A tyrosine on a loop near the target's C-terminus lay at one end of the binding site, which ran across a hydrophobic sheet to a loop rich in charged residues. The target was a RelE/ParE family toxin from a type II toxin-antitoxin system of Veillonella caviae, and the design was a 91-residue minibinder.

Target sequence: MDTYKIERSDGFNNELQRHIWYIATQFSRDTAYKVLEKIEHSIMNLQYYPFMGAELKAKEIHTQNLRVLILEKLIIFYLVSEVTTTVHLISILDQRQDYENTLNGL

Starting binder sequence: METFEEVFEKALKSKKAKRILRFLLDIYDEFFEGDNFSEIAEILLEPVEESPSPESFAVKIMLILYPFFKELFEKYPEKLEEFKKFVKENR

Co-folded model of the target and the binder:
Amino acid sequence: MDTYKIERSDGFNNELQRHIWYIATQFSRDTAYKVLEKIEHSIMNLQYYPFMGAELKAKEIHTQNLRVLILEKLIIFYLVSEVTTTVHLISILDQRQDYENTLNGL
Amino acid sequence: METFEEVFEKALKSKKAKRILRFLLDIYDEFFEGDNFSEIAEILLEPVEESPSPESFAVKIMLILYPFFKELFEKYPEKLEEFKKFVKENR
């Protein structure tokens, strides 16, 4: 059975680190490790089920359609390339975080 | 004439980014392939309403959707004019 490769953008990685750091400081390092494990497991499932997220599909628009995967309070945005058999992780947003200071890259 | 990029940058800086995101999702719905865009729109908008920084959260989502709207507004200039007007009214 062929599996898809996972590619993570720098933006995705930074957002994930921010989420995990928030949990570690607001709750505990043990809780942060458990949450990270859940997130990594869900990401690994995309290797086998790359199309499981809801697709934002538009008529006659050729830009690749984003897929959205919900994990509790997290929203994972990703793209699937069938040509390269790759899942491209674009962003991970946590609805509980304050993003005011993360918009510097506009 | 104001470009898409210039208008979108204004939208990202708006105090009403939540309203602008909702407007953009209404436009997306017109082009959505399928019947249940309202469910997808709720997935995107519900976290905004529950966020401690709703306007900034909306800005993050608009940035993620930027490539789609860039292509859409290139193909449908009349939708770009609607967007420009809405952003001006909701700065």
């Amino acid at each position: 059975m062929d599996t898809y490769k996972i590619e993570r953008s720098d933006g995705f990685n930074n957002e994930l680190q921010r989420h995990i750091w928030y949990i570690a400081t607001q709750f505990s390092r043990d809780t942060a490790y458990k949450v990270l494990e859940k997130i990594e497991h869900s990401i690994m499932n995309l290797q086998y089920y790359p199309f499981m997220g809801a697709e934002l599909k538009a008529k006659e628009i050729h830009t690749q359609n984003l897929r959205v995967l919900i994990l509790e309070k997290l929203i994972i945005f990703y793209l699937v390339s069938e040509v390269t058999t790759t899942v491209h992780l674009i962003s991970i947003l946590d609805q509980r975080q304050d993003y005011e200071n993360t918009l510097n890259g506009l | 004439m104001e470009t898409f990029e210039e208008v979108f940058e204004k939208a990202l800086k708006s105090k009403k980014a939540k309203r602008i995101l909702r407007f953009l999702l209404d436009i997306y719905d017109e082009f959505f392939e399928g019947d249940n865009f309202s469910e997808i729109a709720e997935i995107l908008l519900e976290p905004v309403e529950e966020s401690p920084s709703p306007e900034s959260f909306a800005v993050k989502i608009m940035l993620i959707l930027y490539p789609f709207f860039k292509e859409l507004f290139e193909k449908y200039p009349e939708k770009l004019e609607e967007f420009k007007k809405f952003v001006k009214e909701n700065r």

All structures and outcomes were computed rather than measured, with each effect inferred from a modelled interface. Every trial changed the binder and was compared with the reference, the best design up to that point.

## Trial 1

Tyr28Leu, Glu33Gln and Phe57Tyr were made together. Tyr28 had hydrogen-bonded to target Leu56, Glu33 had formed a salt bridge with target Lys57, and Phe57 had nestled among target Ile75, Leu93, Asp94, Gln95 and Tyr99. After these changes, the binder showed a large predicted loss in affinity. That hydrogen bond and salt bridge disappeared, and Tyr57 reached only target Gln95, suggesting that its hydroxyl fitted the pocket poorly.

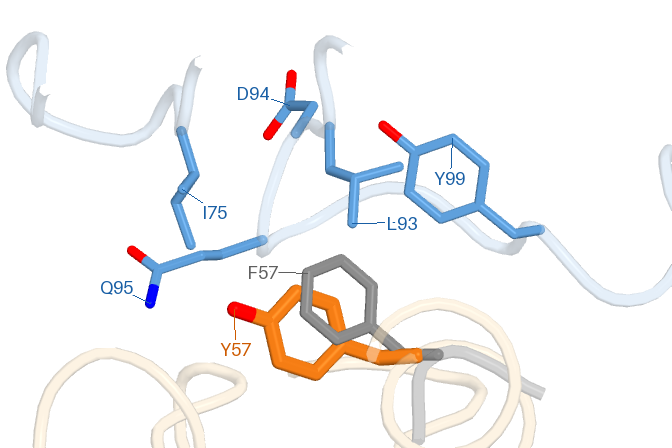
Phe57Tyr beside target Ile75, Leu93 and Tyr99, with the old side chain gray, the new one orange and target residues blue. Dashes in these pictures mark polar contacts in a single prediction; the text counts only contacts that most of the models share.

## Trial 2

Phe31Ile, Ser53Trp and Leu65Met came next. Phe31 had shared a backbone hydrogen bond with target Lys59, Ser53 had hydrogen-bonded to target Asp98 and Tyr99, and Leu65 had grazed target Leu56 and Leu66. The modelled hold on the target loosened greatly. The binder shifted, Ile31 lost steady contact, Met65 rested on target Leu56, and Trp53 engaged target Gln95, perhaps too bulky for serine's place.

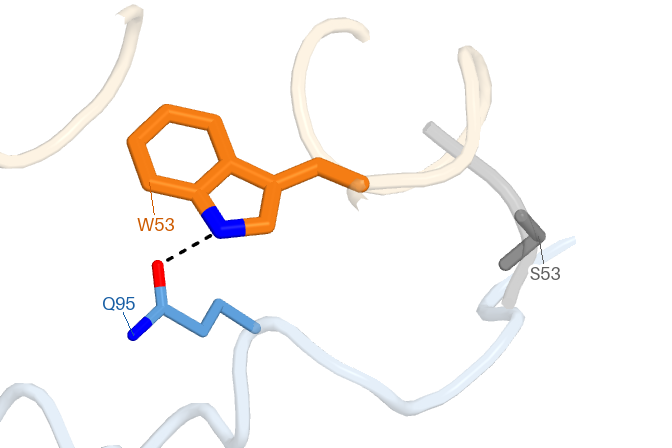
Ser53Trp beside target Gln95, with the old binder superimposed on the new pose.

## Trial 3

This trial combined Pro47Thr, Glu71Asp and Lys75Tyr. Pro47 had rested on target Ile75 and Gln95, Glu71 had hydrogen-bonded to target His62 and Thr63, and Lys75 to the backbone of target Glu60. The computed verdict was a large loss. No reliable binding arrangement emerged, though aspartate may have been too short to replace glutamate.

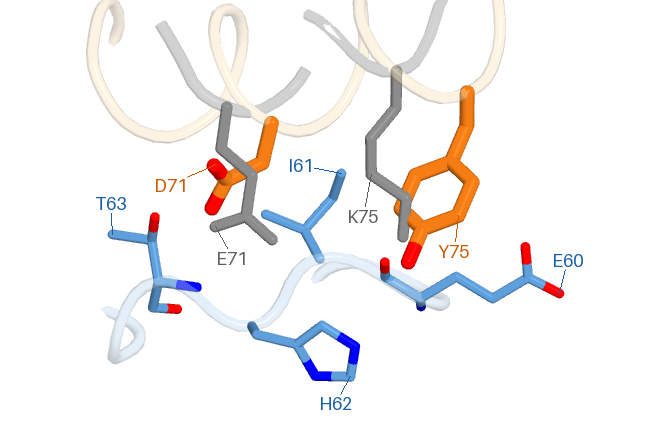
Glu71Asp and Lys75Tyr near target Glu60 to Thr63, overlaid on the reference pose.

## Trial 4

Leu12Met and Leu72Phe altered residues that brushed target Leu106 and Ile61, respectively, while Phe57Ser altered the pocket residue. Predicted affinity declined steeply. The binder's placement became uncertain, plausibly because serine could not fill the space left by the ring.

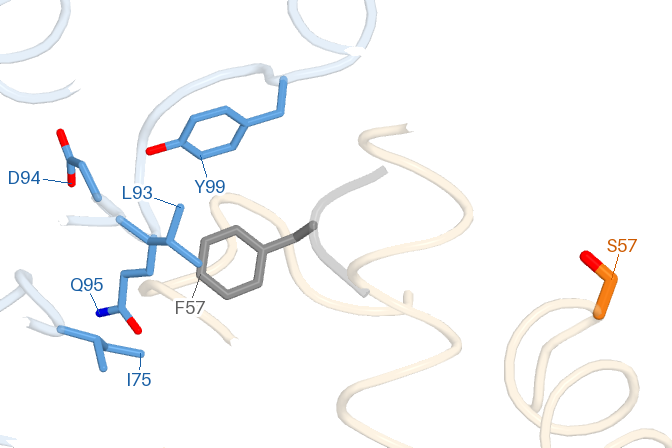
Phe57Ser among target Ile75, Leu93 and Tyr99, overlaid on the reference pose.

## Trial 5

Ser53Ile, Val59Ser and Ile64Thr were combined. Ser53 had bonded to target Asp98, Val59 had touched target Leu103, and Ile64 had covered target Phe77, Ser91 and Leu93. Modelled binding suffered badly, and no dependable complex remained. Removing a hydroxyl from a polar site while adding hydroxyls against hydrophobic surfaces probably mismatched both.

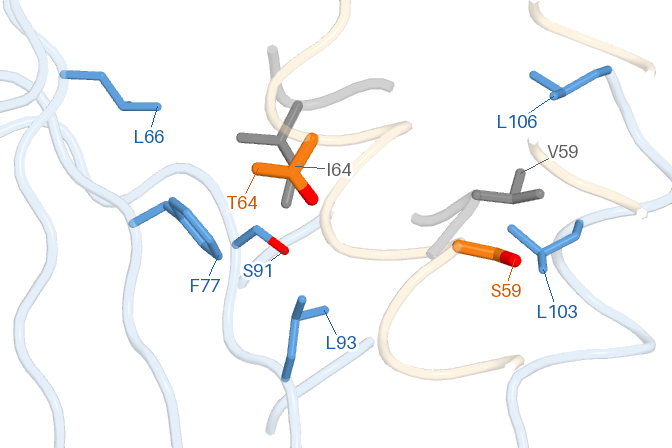
Ile64Thr and Val59Ser near target Phe77, Leu93 and Leu103.

## Trial 6

The changes were Pro52Tyr, Pro67Ala and Glu71Arg. Pro52 had lain along target Arg96 to Asp98, while Pro67 had skimmed target Thr63, one of Glu71's partners. The variant was dropped, being predicted to bind far worse. Its position was unresolved, but arginine could not have accepted hydrogen bonds as glutamate did.

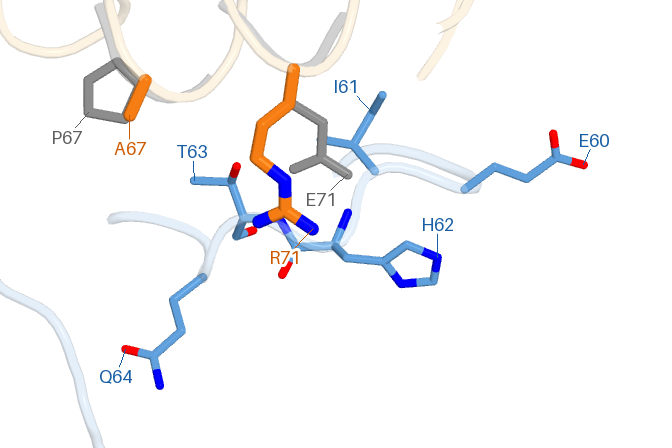
Glu71Arg and Pro67Ala near target His62 and Thr63, overlaid on the reference pose.

## Trial 7

Ser56Asp accompanied Phe57Tyr in the pocket. Ser56 had touched target Tyr99 and Leu103 and hydrogen-bonded to target Glu100. Afterward, the binder showed a large computed loss in affinity. Asp56 made no lasting contact, possibly repelled by target Asp98 and Glu100. Tyr57 kept only target Leu93, again engaging less of the pocket than phenylalanine.

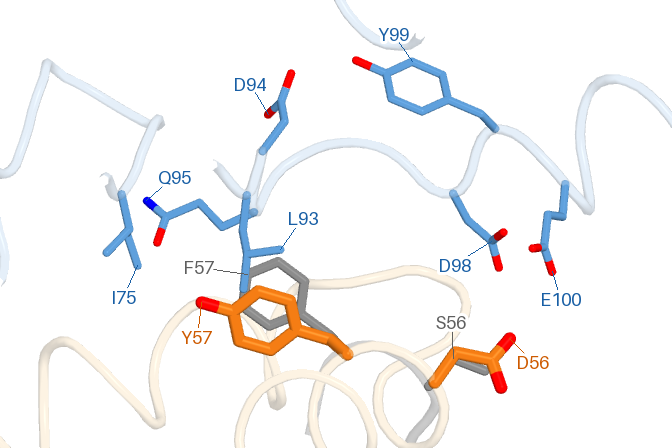
Phe57Tyr and Ser56Asp near target Leu93, Asp98, Tyr99 and Glu100.

## Trial 8

Ile64Tyr, Leu72Asn and Lys75Gln replaced residues facing the target's sheet, Ile61 and Glu60, respectively. The predicted hold loosened sharply. No trustworthy structure resulted, although tyrosine may have crowded the sheet where isoleucine had fitted.

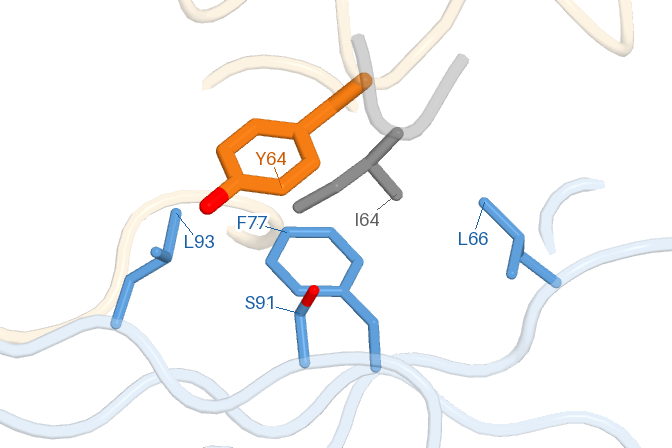
Ile64Tyr near target Phe77, Ser91 and Leu93, overlaid on the reference pose.

## Trial 9

Ile43Gln changed a residue resting on target Ile70, and Ser53Gln changed the partner of target Asp98 and Tyr99. The computed verdict was roughly neutral, and neither was retained. Gln43 still lay against target Ile70 and Gln53 still bonded to target Asp98, so the amides apparently preserved enough of the old roles.

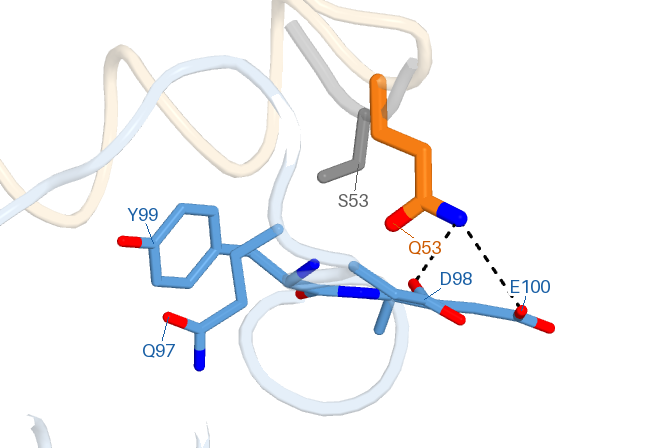
Ser53Gln beside target Gln97 to Glu100.

## Trial 10

Phe31Asn, Phe57Leu and Phe68Asn removed aromatic rings near target Lys59, in the pocket, and against target Ala58 and Ile61, respectively. Predicted affinity declined greatly. The binder found no convincing placement, perhaps because so much hydrophobic surface went at once.

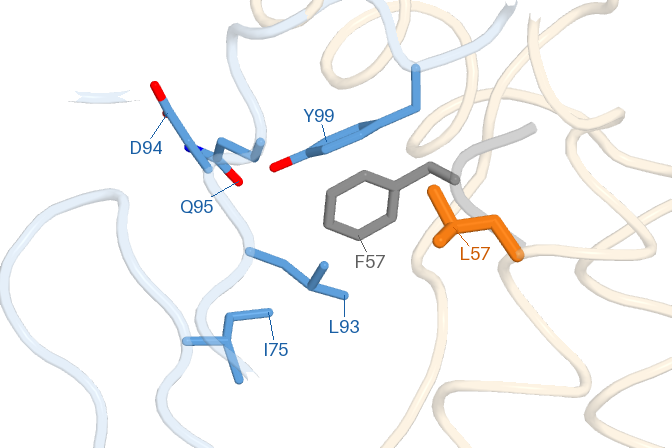
Phe57Leu among target Ile75, Leu93 and Tyr99, overlaid on the reference pose.

## Trial 11

Glu50Tyr, Glu71Met and Tyr76Trp were tried together. Glu50 had paired with target Lys73 and Gln95, Glu71 with target His62 and Thr63, and Tyr76 with target Glu60. Modelled binding suffered heavily. The complex was too uncertain to inspect, but the loss of these polar groups was a plausible cause.

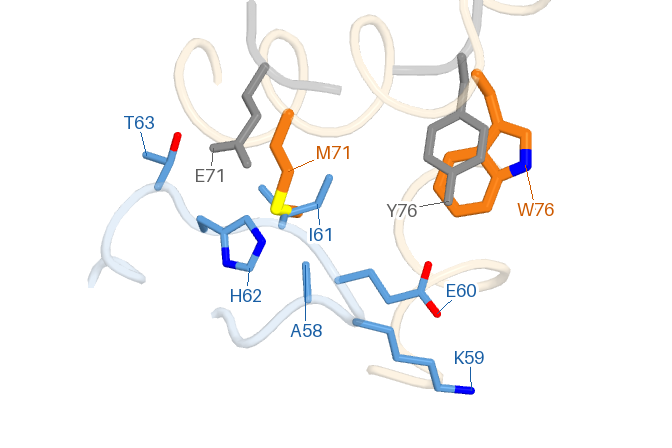
Glu71Met and Tyr76Trp near target Glu60 to Thr63, overlaid on the reference pose.

## Trial 12

Leu12Phe and Tyr76Asp replaced a marginal neighbor of target Leu106 and a hydrogen-bond partner of target Glu60. Predicted to bind worse, this variant was dropped. Neither new residue kept steady contact, and Asp76 may have been repelled by the target glutamate.

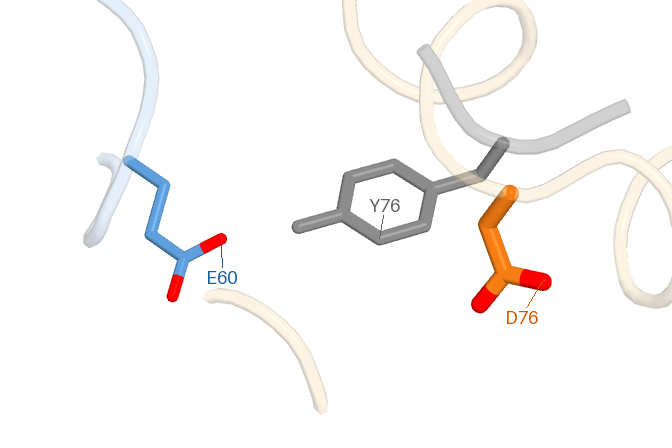
Tyr76Asp near target Glu60.

## Trial 13

Ile43Thr, Lys60Arg and Leu63Phe followed. Ile43 had touched target Ile70, and Leu63 target Leu106. Lys60 had stretched across target Leu93, Tyr99 and Leu103 and formed a salt bridge with target Glu15. The binder showed a large predicted loss in affinity. No credible arrangement remained to explain it, though arginine's broader tip might not have fitted.

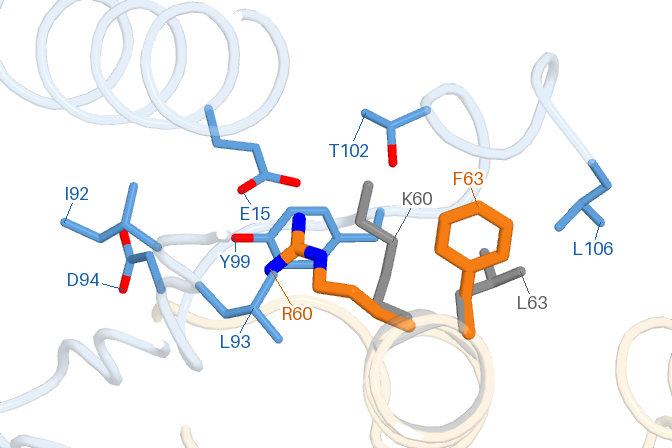
Lys60Arg and Leu63Phe near target Glu15, Tyr99 and Leu106, overlaid on the reference pose.

## Trial 14

Ser56Ala altered the residue bonded to target Glu100, and Phe68Met the ring against target Ala58 and Ile61. The modelled hold tightened, and this pair became part of the reference. Ala56 gave up the hydrogen bond but stayed against target Tyr99 and Leu103, while Met68 reached target Leu56. A small uncharged residue and a flexible hydrophobic one probably suited these surfaces, although their contributions were not separated.

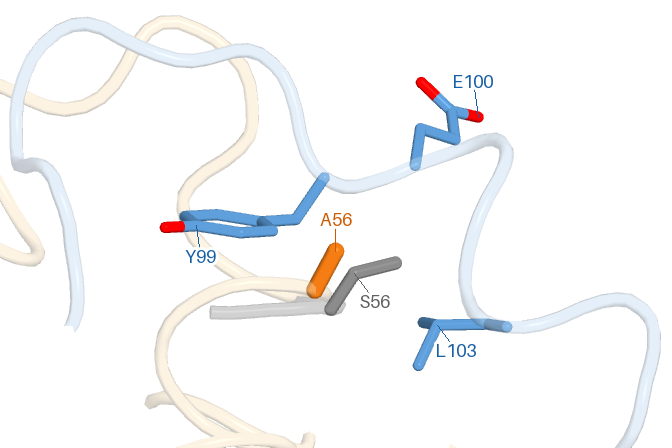
Ser56Ala beside target Tyr99, Glu100 and Leu103.

## Trial 15

Ile43Gln, Pro47Met and Leu63Arg were added to the new reference. There, Ile43 had touched target Val68 and Ile70, Pro47 target Ile75 and Gln95, and Leu63 nothing consistently. The computed verdict was a gain, and all were carried forward. Met47 kept proline's partners, reached target Lys73 and made a backbone hydrogen bond to target Gln95. Gln43 kept only target Ile70, and Arg63 made no steady contact. Methionine's longer reach was therefore a likely, but not isolated, explanation.

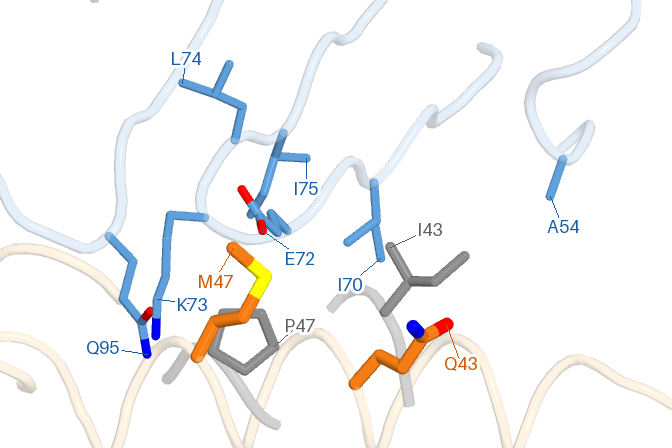
Pro47Met and Ile43Gln near target Ile70, Lys73, Ile75 and Gln95.

## Trial 16

The changes were Tyr28Glu, Ser53Asn and Lys79Phe. Tyr28 had bonded to the target backbone from Leu56 to Ala58, Ser53 to target Asp98, Tyr99 and Glu100, and Lys79 had lacked a steady partner. Predicted affinity improved, and all were kept. Glu28 hydrogen-bonded to target His62, and Asn53 to target Asp98 and Glu100. The binder's Phe31 and Phe32 gained packing as its Glu33 released target Lys57. This rearrangement may have helped, while Phe79 had no contact to explain any effect.

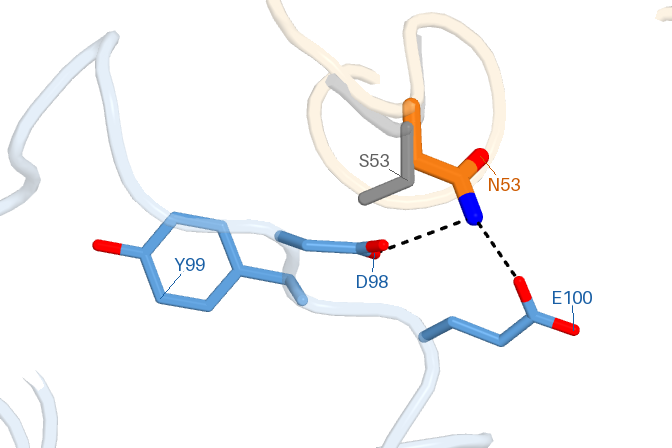
Ser53Asn beside target Asp98, Tyr99 and Glu100.

## What the target asked of a binder

The design from trial 16 was the best overall, predicted to bind far better than the start, with a confidently modelled interface.

Final binder sequence: METFEEVFEKALKSKKAKRILRFLLDIEDEFFEGDNFSEIAEQLLEMVEESPNPEAFAVKIMRILYPMFKELFEKYPEFLEEFKKFVKENR

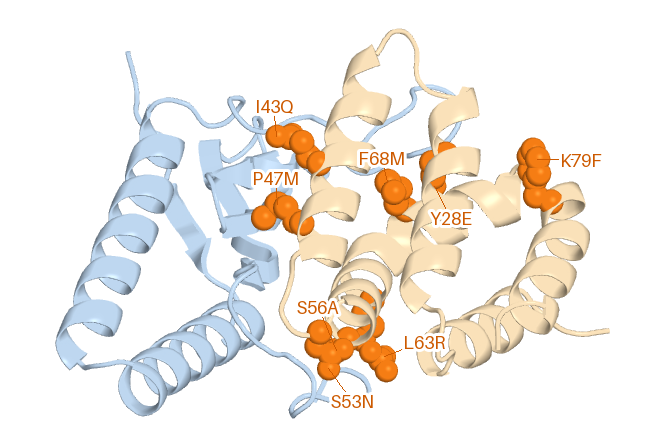
The final complex, with the target pale blue, the binder pale orange and the changed side chains as orange spheres.

Because changes always came in groups, the lessons for individual positions remained inferences. The predictions favored a hydrophobic center, with binder Phe57 in the pocket formed by target Ile75, Leu93 and Tyr99, and binder Ile64 on target Phe77. Methionines suited binder position 47, against target Ile75 and Gln95, and position 68, against target Leu56. Alanine suited position 56, beside target Tyr99.

Around that center, the predictions favored binder Lys60 for target Glu15, binder Glu71 for target Thr63, and binder Glu28 for target His62. Binder position 53 suited a modest, neutral hydrogen-bond donor facing target Asp98 and Glu100.

Every variant that replaced binder Phe57, Lys60, Ile64 or Glu71 was predicted to bind far worse. The predictions also argued against hydrophobic residues at binder position 53, and against aspartate at positions 56 and 76, where the target already carried negative charge.